# Varying a nanobody against a PqqD family chaperone

The target is a PqqD family peptide modification chaperone from Agromyces.

Target sequence: MTPAYRPSAATAQLVQDDVRYAAVLPSGPIVVFDGVAELIWAEACGGPAATIVDRVAASTGTEPDEIREDVERFVAELVTLGLLVSGDL

Starting nanobody, numbered sequentially along the chain: EVQLVESGGGLVKPGGSLRLSCAASGFTFSESYMFWFRQAPGKEREFVSAIYLDGGAYYADSVKGRFTISRDNAKNSLYLQMNSLRAEDTAVYYCVTMAPDDSDGGGYWGQGTLVTVSS

Structure prediction before any mutation:
Amino acid sequence: MTPAYRPSAATAQLVQDDVRYAAVLPSGPIVVFDGVAELIWAEACGGPAATIVDRVAASTGTEPDEIREDVERFVAELVTLGLLVSGDL
Amino acid sequence: EVQLVESGGGLVKPGGSLRLSCAASGFTFSESYMFWFRQAPGKEREFVSAIYLDGGAYYADSVKGRFTISRDNAKNSLYLQMNSLRAEDTAVYYCVTMAPDDSDGGGYWGQGTLVTVSS
């Protein structure tokens, strides 16, 4: 069992020029992801939850501990909004 | 199949107005978020505006206050009222909808309608 995140079944997305527009259907707000926010979304959905911070840090050339709290808070907010759900790989 | 057909583009002088329309079919329009994007010659496509299911709207800063997005769910139609047009608004304008089952997030795009703002 490897915890991971994925878009919820009600999450609609549109990706254009490295910008993601995502919303929880039918009435959720459209959330716009660019730059580091898009990277966090992609890493959250692209591998184990335990290593999201490490993968974001590697991609941005930063130290994991420097960004950990912000990344974890952002992912938790995406879950709170219903855009992401936790599950297993 | 999803179809999005834009119309209403044309040549207009700076300061003028145009109203774009998008006729939609092949999906449940009233349950879909709708967007306008544009692409100026030689540039990447750029976000213009979005409209939520309840009619709430979001705008790029460059068009805020000049453009108004709206929808008519009974006619499966999306609109963009463009006022106070500037030369930098010259672009092909695309009607776009999200695809909830599209893991790559590519969306469904119309063929576009050309808007030219020129003296």
């Amino acid at each position: 069992m490897t915890p991971a995140y994925r878009p919820s079944a009600a999450t609609a997305q549109l990706v254009q020029d490295d910008v993601r527009y995502a919303a929880v259907l039918p009435s959720g707000p459209i959330v716009v992801f660019d730059g580091v926010a898009e990277l966090i979304w992609a890493e959250a959905c692209g591998g184990p939850a335990a290593t999201i911070v490490d993968r974001v840090a590697a991609s941005t050339g930063t130290e994991p501990d420097e960004i950990r709290e912000d990344v974890e808070r952002f992912v938790a907010e995406l879950v709170t909004l219903g855009l992401l759900v936790s599950g297993d790989l | 199949e999803v179809q999005l057909v834009e119309s209403g583009g044309g040549l207009v002088k700076p300061g003028g107005s145009l109203r774009l329309s998008c006729a939609a079919s092949g999906f449940t329009f009233s349950e879909s978020y709708m967007f306008w994007f544009r692409q100026a010659p030689g540039k990447e496509r750029e976000f213009v505006s979005a409209i939520y299911l309840d009619g709430g709207a979001y705008y790029a800063d460059s068009v805020k206050g000049r453009f108004t997005i709206s929808r008519d769910n009974a006619k499966n139609s999306l609109y963009l009222q463009m006022n106070s047009l500037r030369a930098e608004d010259t672009a092909v304008y695309y009607c776009v909808t999200m695809a909830p089952d599209d893991s790559d997030g590519g969306g469904y795009w119309g063929q576009g309608t050309l808007v030219t703002v020129s003296s």

All structures and outcomes here are computed predictions, plausible but untested by experiment.

## 1. Y52→A

Y52, in the binder's CDR2, rests against target P29 and I30. Cutting it back to alanine leaves predicted affinity about the same. A52 makes no lasting contact, so the ring seems dispensable in this setting. The starting design remains the running best.

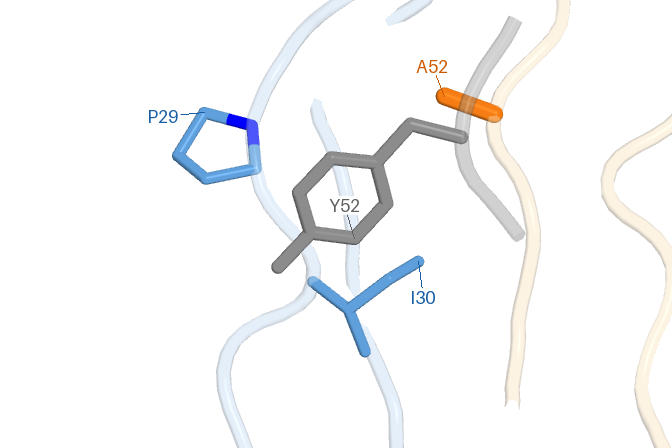
Y52→A beside target P29 and I30, with the old side chain gray, the new one orange and target residues blue. Dashes in these pictures mark polar contacts in a single prediction; the discussion ignores those that don't recur across predictions.

## 2. Y52→E and G107→D

Acidic residues replace binder Y52 and CDR3's G107, which grazes target L14. The candidate is predicted to bind about as well and is not kept. E52 still meets target I30, while D107 has no stable partner. Binder F35 loses target I30 and binder G105 loses its backbone hydrogen bond with target V15, apparently at little net cost.

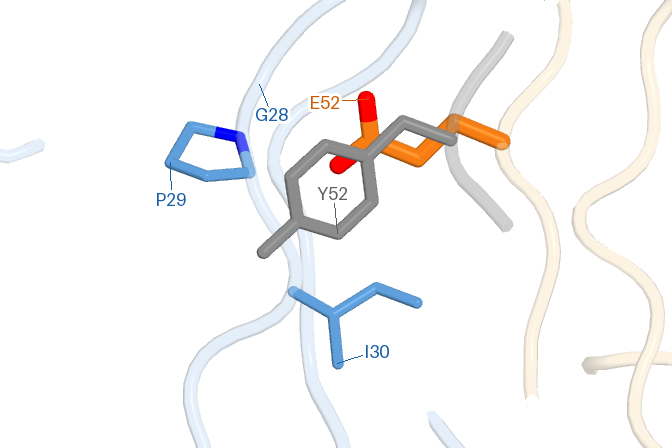
Y52→E with target G28, P29 and I30.

## 3. G106→P

Proline replaces CDR3's G106, which lightly touches target L14 and V15. This is predicted to weaken binding, and the candidate cannot be placed reliably on the target. Proline's rigid backbone may disturb the loop shape that lets neighboring G105 hydrogen-bond to target V15.

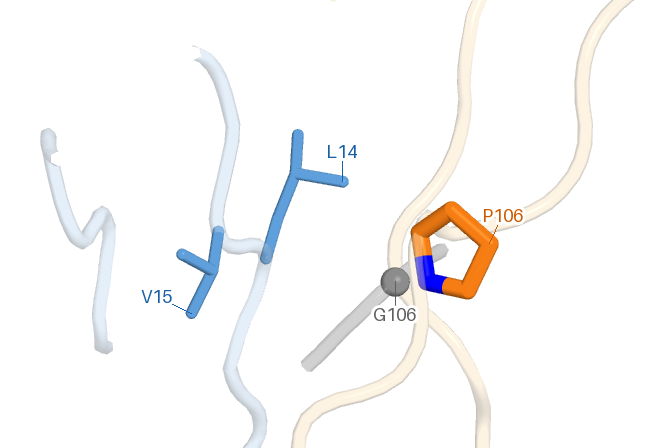
G106→P with target L14 and V15.

## 4. M98→I

CDR3's M98 lies across target strand residues A12, Q13, Y21 and A22. With isoleucine here, predicted affinity is lower. No dependable binding arrangement emerges. Isoleucine is also hydrophobic, but being shorter and branched, it probably cannot match methionine's reach.

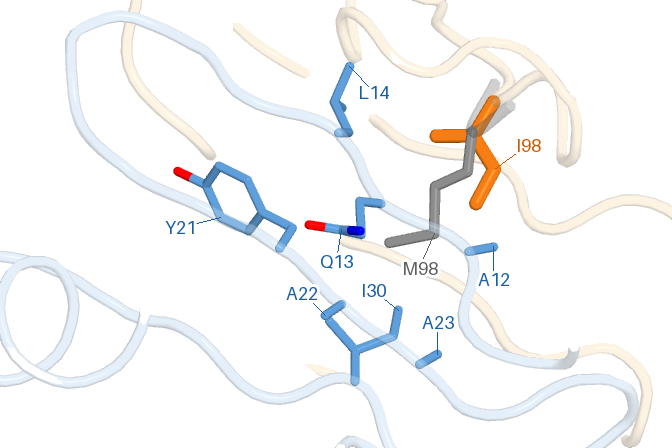
M98→I with target A12 to L14, Y21 to A23, and I30.

## 5. L53→E and A99→N

CDR2's L53, which leans on target P26, becomes glutamate, and CDR3's A99, which brushes target Q13, becomes asparagine. Predicted affinity is essentially unchanged, so the start stays the running best. E53 only skims target P26 and S27, and N99 still brushes Q13. Both positions seem to have room for polar side chains here.

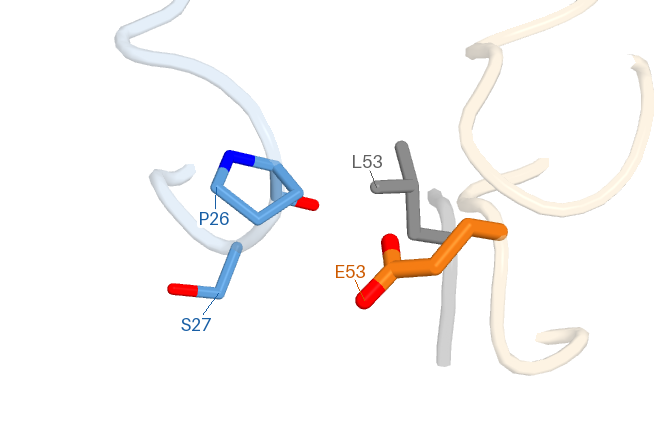
L53→E with target P26 and S27.

## 6. L53→A and S103→P

Alanine now replaces binder L53 beside target P26, and proline replaces CDR3's S103, which has no consistent target contact. This candidate is predicted to bind far better and becomes the running best, carrying both substitutions forward.

A53 only grazes target P26, as P103 does target R20. However, CDR1's Y33 gains packing against target G28 and a hydrogen bond to the backbone of target S27. The smaller alanine may let Y33 settle against that loop, and proline may steady CDR3, but their contributions cannot be separated.

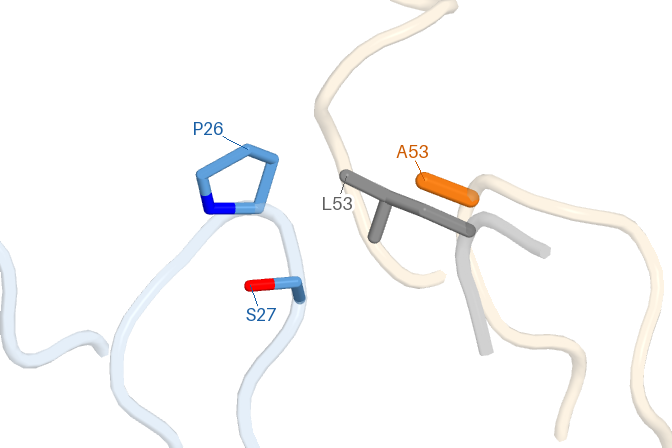
L53→A with target P26 and S27.

## 7. M98→V

In the running best, M98 spans target A12, Q13, Y21, A22 and A23. Valine in its place is predicted to weaken binding greatly. The resulting complex is uncertain, but as with isoleucine, a short, branched side chain probably leaves part of this surface uncovered.

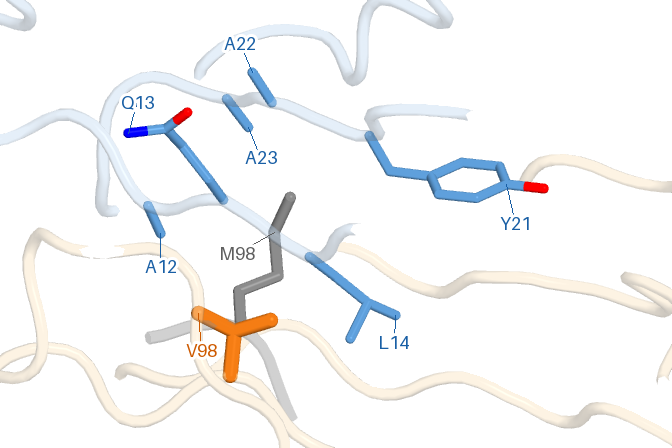
M98→V with target A12 to L14 and Y21 to A23.

## 8. Y52→G and D102→N

Binder Y52, which now hydrogen-bonds to the backbone of target I30 as well as resting on P29 and I30, becomes glycine. CDR3's D102, at the fringe of target Q13, becomes asparagine. Predicted affinity is far lower.

Neither new residue holds a contact. Binder Y58 picks up target I30, but binder Y33 loses its packing on target P26 and its hydrogen bonds to the P26 and S27 backbone. Since alanine at 52 is tolerated in the starting design, glycine's flexibility may be the problem, or the ring may matter more now. D102→N could also contribute.

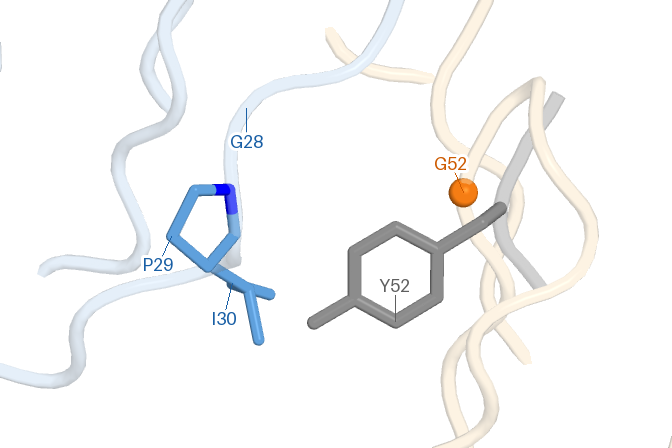
Y52→G with target G28, P29 and I30.

## 9. Y33→I and G107→I

Binder Y33 nestles among target A23, L25, P26, G28 and I30, hydrogen-bonding to the backbone of P26, S27 and G28. Both it and binder G107, near target L14, become isoleucine. The candidate is predicted to bind much worse and has no trustworthy placement. Losing tyrosine's ring and hydroxyl is a plausible cause, though bulk at 107 may add to it.

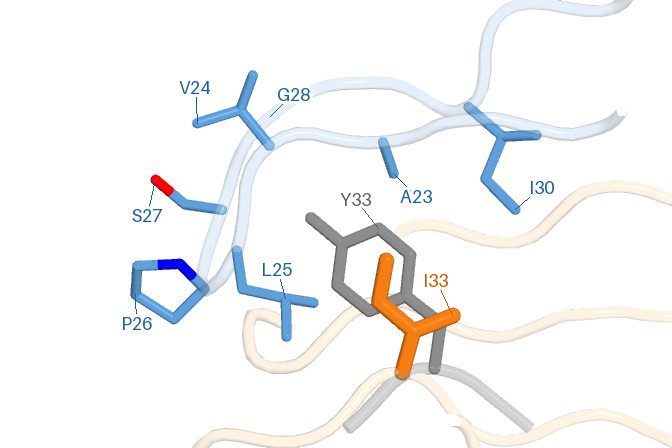
Y33→I with target A23 to G28, and I30.

## 10. D104→L

CDR3's D104 makes only glancing contact with target V15. Changing it to leucine lowers predicted affinity. L104 touches V15 just as lightly, so the contacts do not explain the loss.

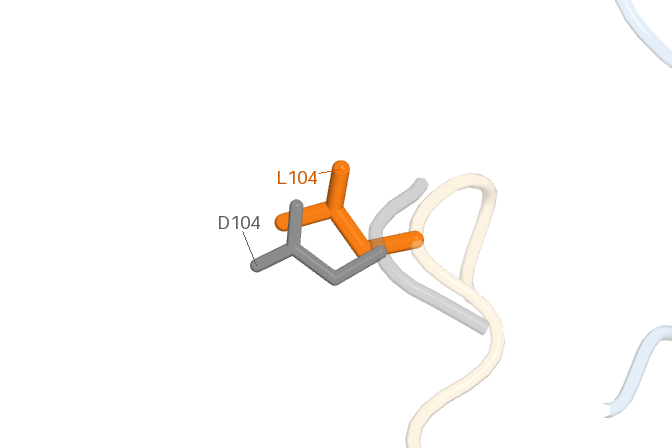
D104→L, with no target residue near enough to be drawn.

## 11. Y33→F and F35→K

Phenylalanine removes the hydroxyl that binder Y33 offers the target's P26 to G28 loop. Lysine replaces CDR1's F35, which sits against target L14, Y21 and I30. Together they are predicted to weaken binding sharply, and the new contacts cannot be assigned with confidence. Lost hydrogen bonds, a charge pushed into a hydrophobic patch, or both could be responsible.

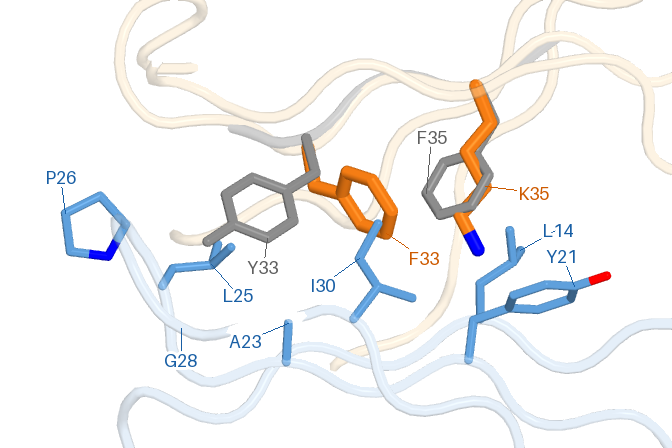
Y33→F and F35→K laid onto the earlier design's pose, with target L14, Y21, A23, L25, P26, G28 and I30.

## 12. Y33→L and A99→D

Leucine replaces binder Y33 at the same target loop. Aspartate replaces binder A99, whose backbone now hydrogen-bonds with that of target Q13. The result is predicted to bind far worse.

L33 merely brushes target A23, L25 and I30, and D99 holds no contact. Binder Y52 gains target A23, S27 and a hydrogen bond to the G28 backbone, while binder M98 and W109 lose target A22 and L14, respectively. Y52 seems to fill in for the missing tyrosine without making up the losses.

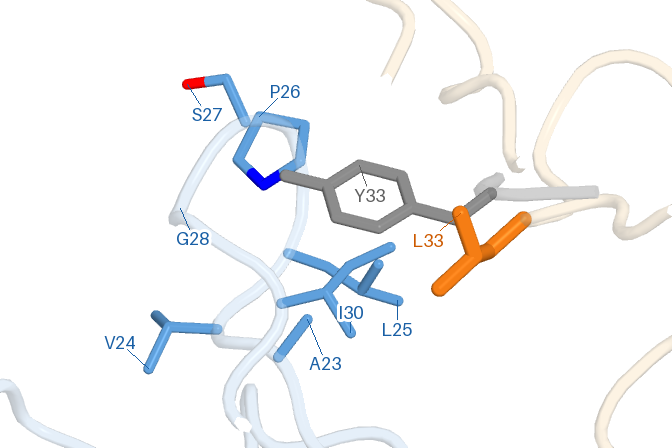
Y33→L with target A23 to G28, and I30.

## 13. G105→W and G107→Y

Large aromatics replace two CDR3 glycines: G105, backbone-bonded to target V15, and G107, which skims target L14. Predicted affinity is much lower, and no clear docking arrangement emerges. The rings may crowd the target strand or prevent a backbone shape that glycine allows.

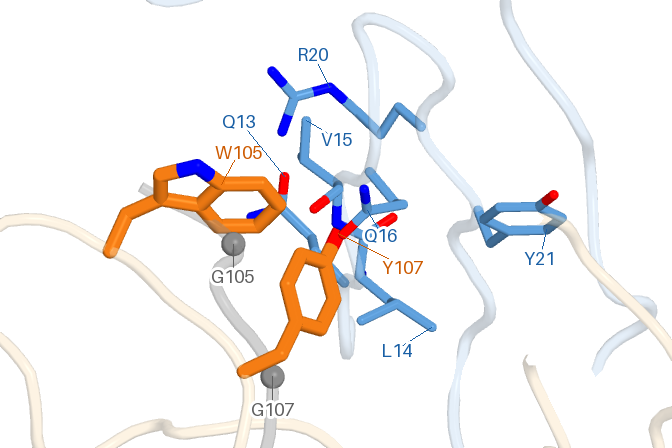
G105→W and G107→Y laid onto the earlier design's pose, with target Q13 to Q16, R20 and Y21.

## 14. Y33→L and A99→G

Leucine again replaces binder Y33 at the target loop, this time with glycine for binder A99, the backbone partner of target Q13. The pair is predicted to weaken binding severely, leaving the binder's position unresolved. The missing tyrosine, shared with candidate 12, is a likely cause, though glycine may also loosen CDR3.

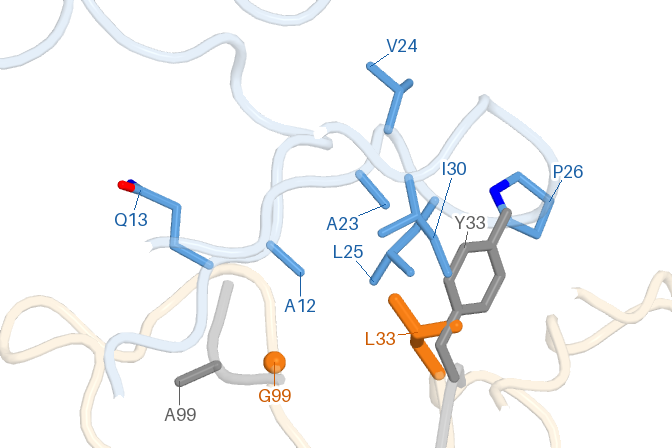
Y33→L and A99→G with target A12, Q13, A23 to P26, and I30.

## 15. Y33→R and Y52→W

Binder Y33 and Y52 together cover the target loop from L25 to I30. With arginine and tryptophan in their places, the candidate is predicted to bind far worse. Its contacts are too uncertain to describe. Arginine probably cannot reproduce tyrosine's flat ring and precisely placed hydroxyl, and tryptophan may be too bulky.

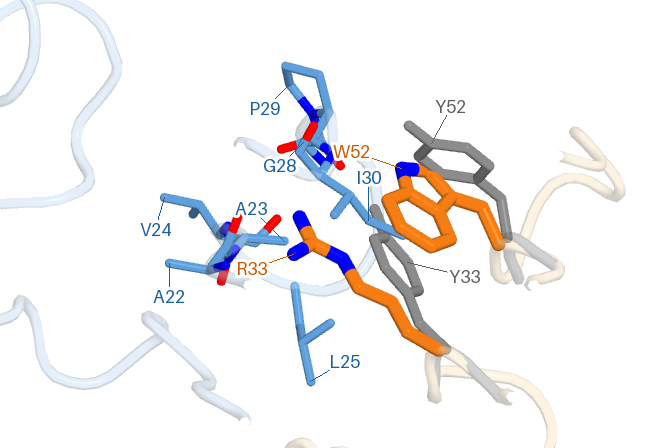
Y33→R and Y52→W laid onto the earlier design's pose, with target A22 to L25 and G28 to I30.

## 16. P100→L

CDR3's P100 rests on target A12 in the running best. With leucine here, predicted affinity is higher, and this candidate becomes the running best. L100 keeps A12 and also reaches target A10, T11 and L25. The longer hydrophobic side chain likely covers enough extra surface to outweigh a lost contact between binder F47 and target Y21.

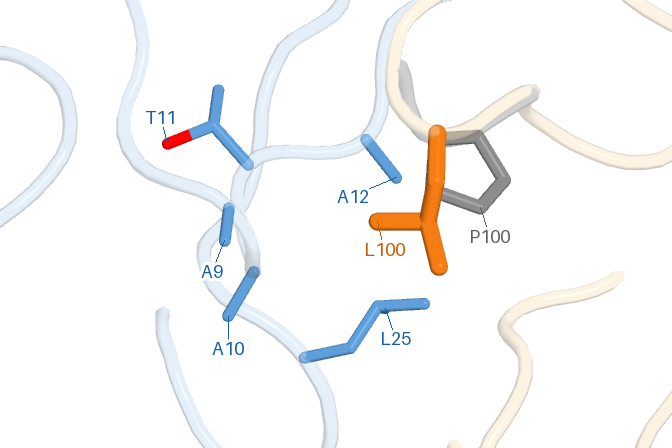
P100→L with target A9 to A12, and L25.

## 17. M98→S

Serine replaces binder M98, which still bridges target A12, Q13 and Y21 to A23. This is predicted to weaken binding greatly, and no reliable complex emerges. Small, polar serine probably lacks both the reach and the hydrophobic surface this site needs.

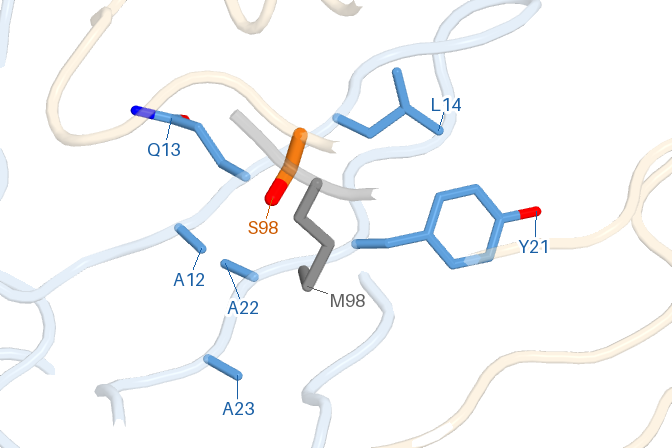
M98→S with target A12 to L14 and Y21 to A23.

## What the target wants from a binder

The best design overall is candidate 16, which carries L53→A, P100→L and S103→P and is predicted to bind far better than the start. Its modelled interface is moderately confident.

Final sequence: EVQLVESGGGLVKPGGSLRLSCAASGFTFSESYMFWFRQAPGKEREFVSAIYADGGAYYADSVKGRFTISRDNAKNSLYLQMNSLRAEDTAVYYCVTMALDDPDGGGYWGQGTLVTVSS

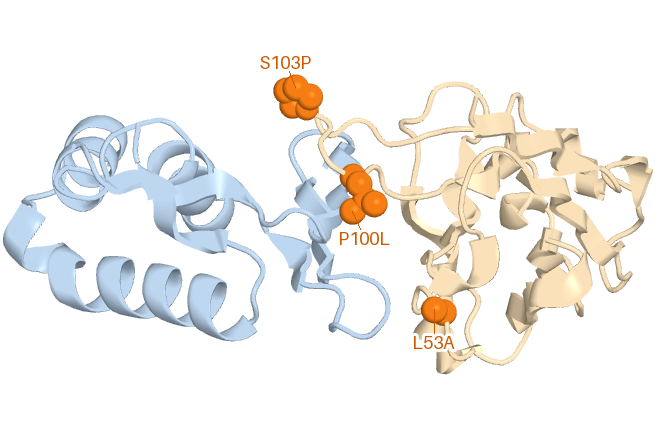
The final complex, with the target pale blue, the binder pale orange and side chains that differ from the start as orange spheres.

The predictions favor tyrosine at binder position 33, where it both packs into the target's L25 to I30 loop and hydrogen-bonds to its backbone. Every candidate lacking it fares far worse, though each carries a second substitution. They also favor long, flexible methionine at 98 across the target strands, and leucine over proline at 100.

Around these, binder F35, F37, V96 and W109 supply hydrophobic cover for the target's L14, Q16 and Y21 region, while binder A99 and G105 pair with the target backbone at Q13 and V15. Binder A53 and P103 are favored as a pair. Y52 adds loop contacts, although the starting design tolerates its loss.

The predictions argue against short or branched residues at binder position 98, proline at 106 and leucine at 104. Less directly, from paired substitutions, they discourage lysine at 35, glycine or tryptophan at 52, and bulky side chains at 105 and 107.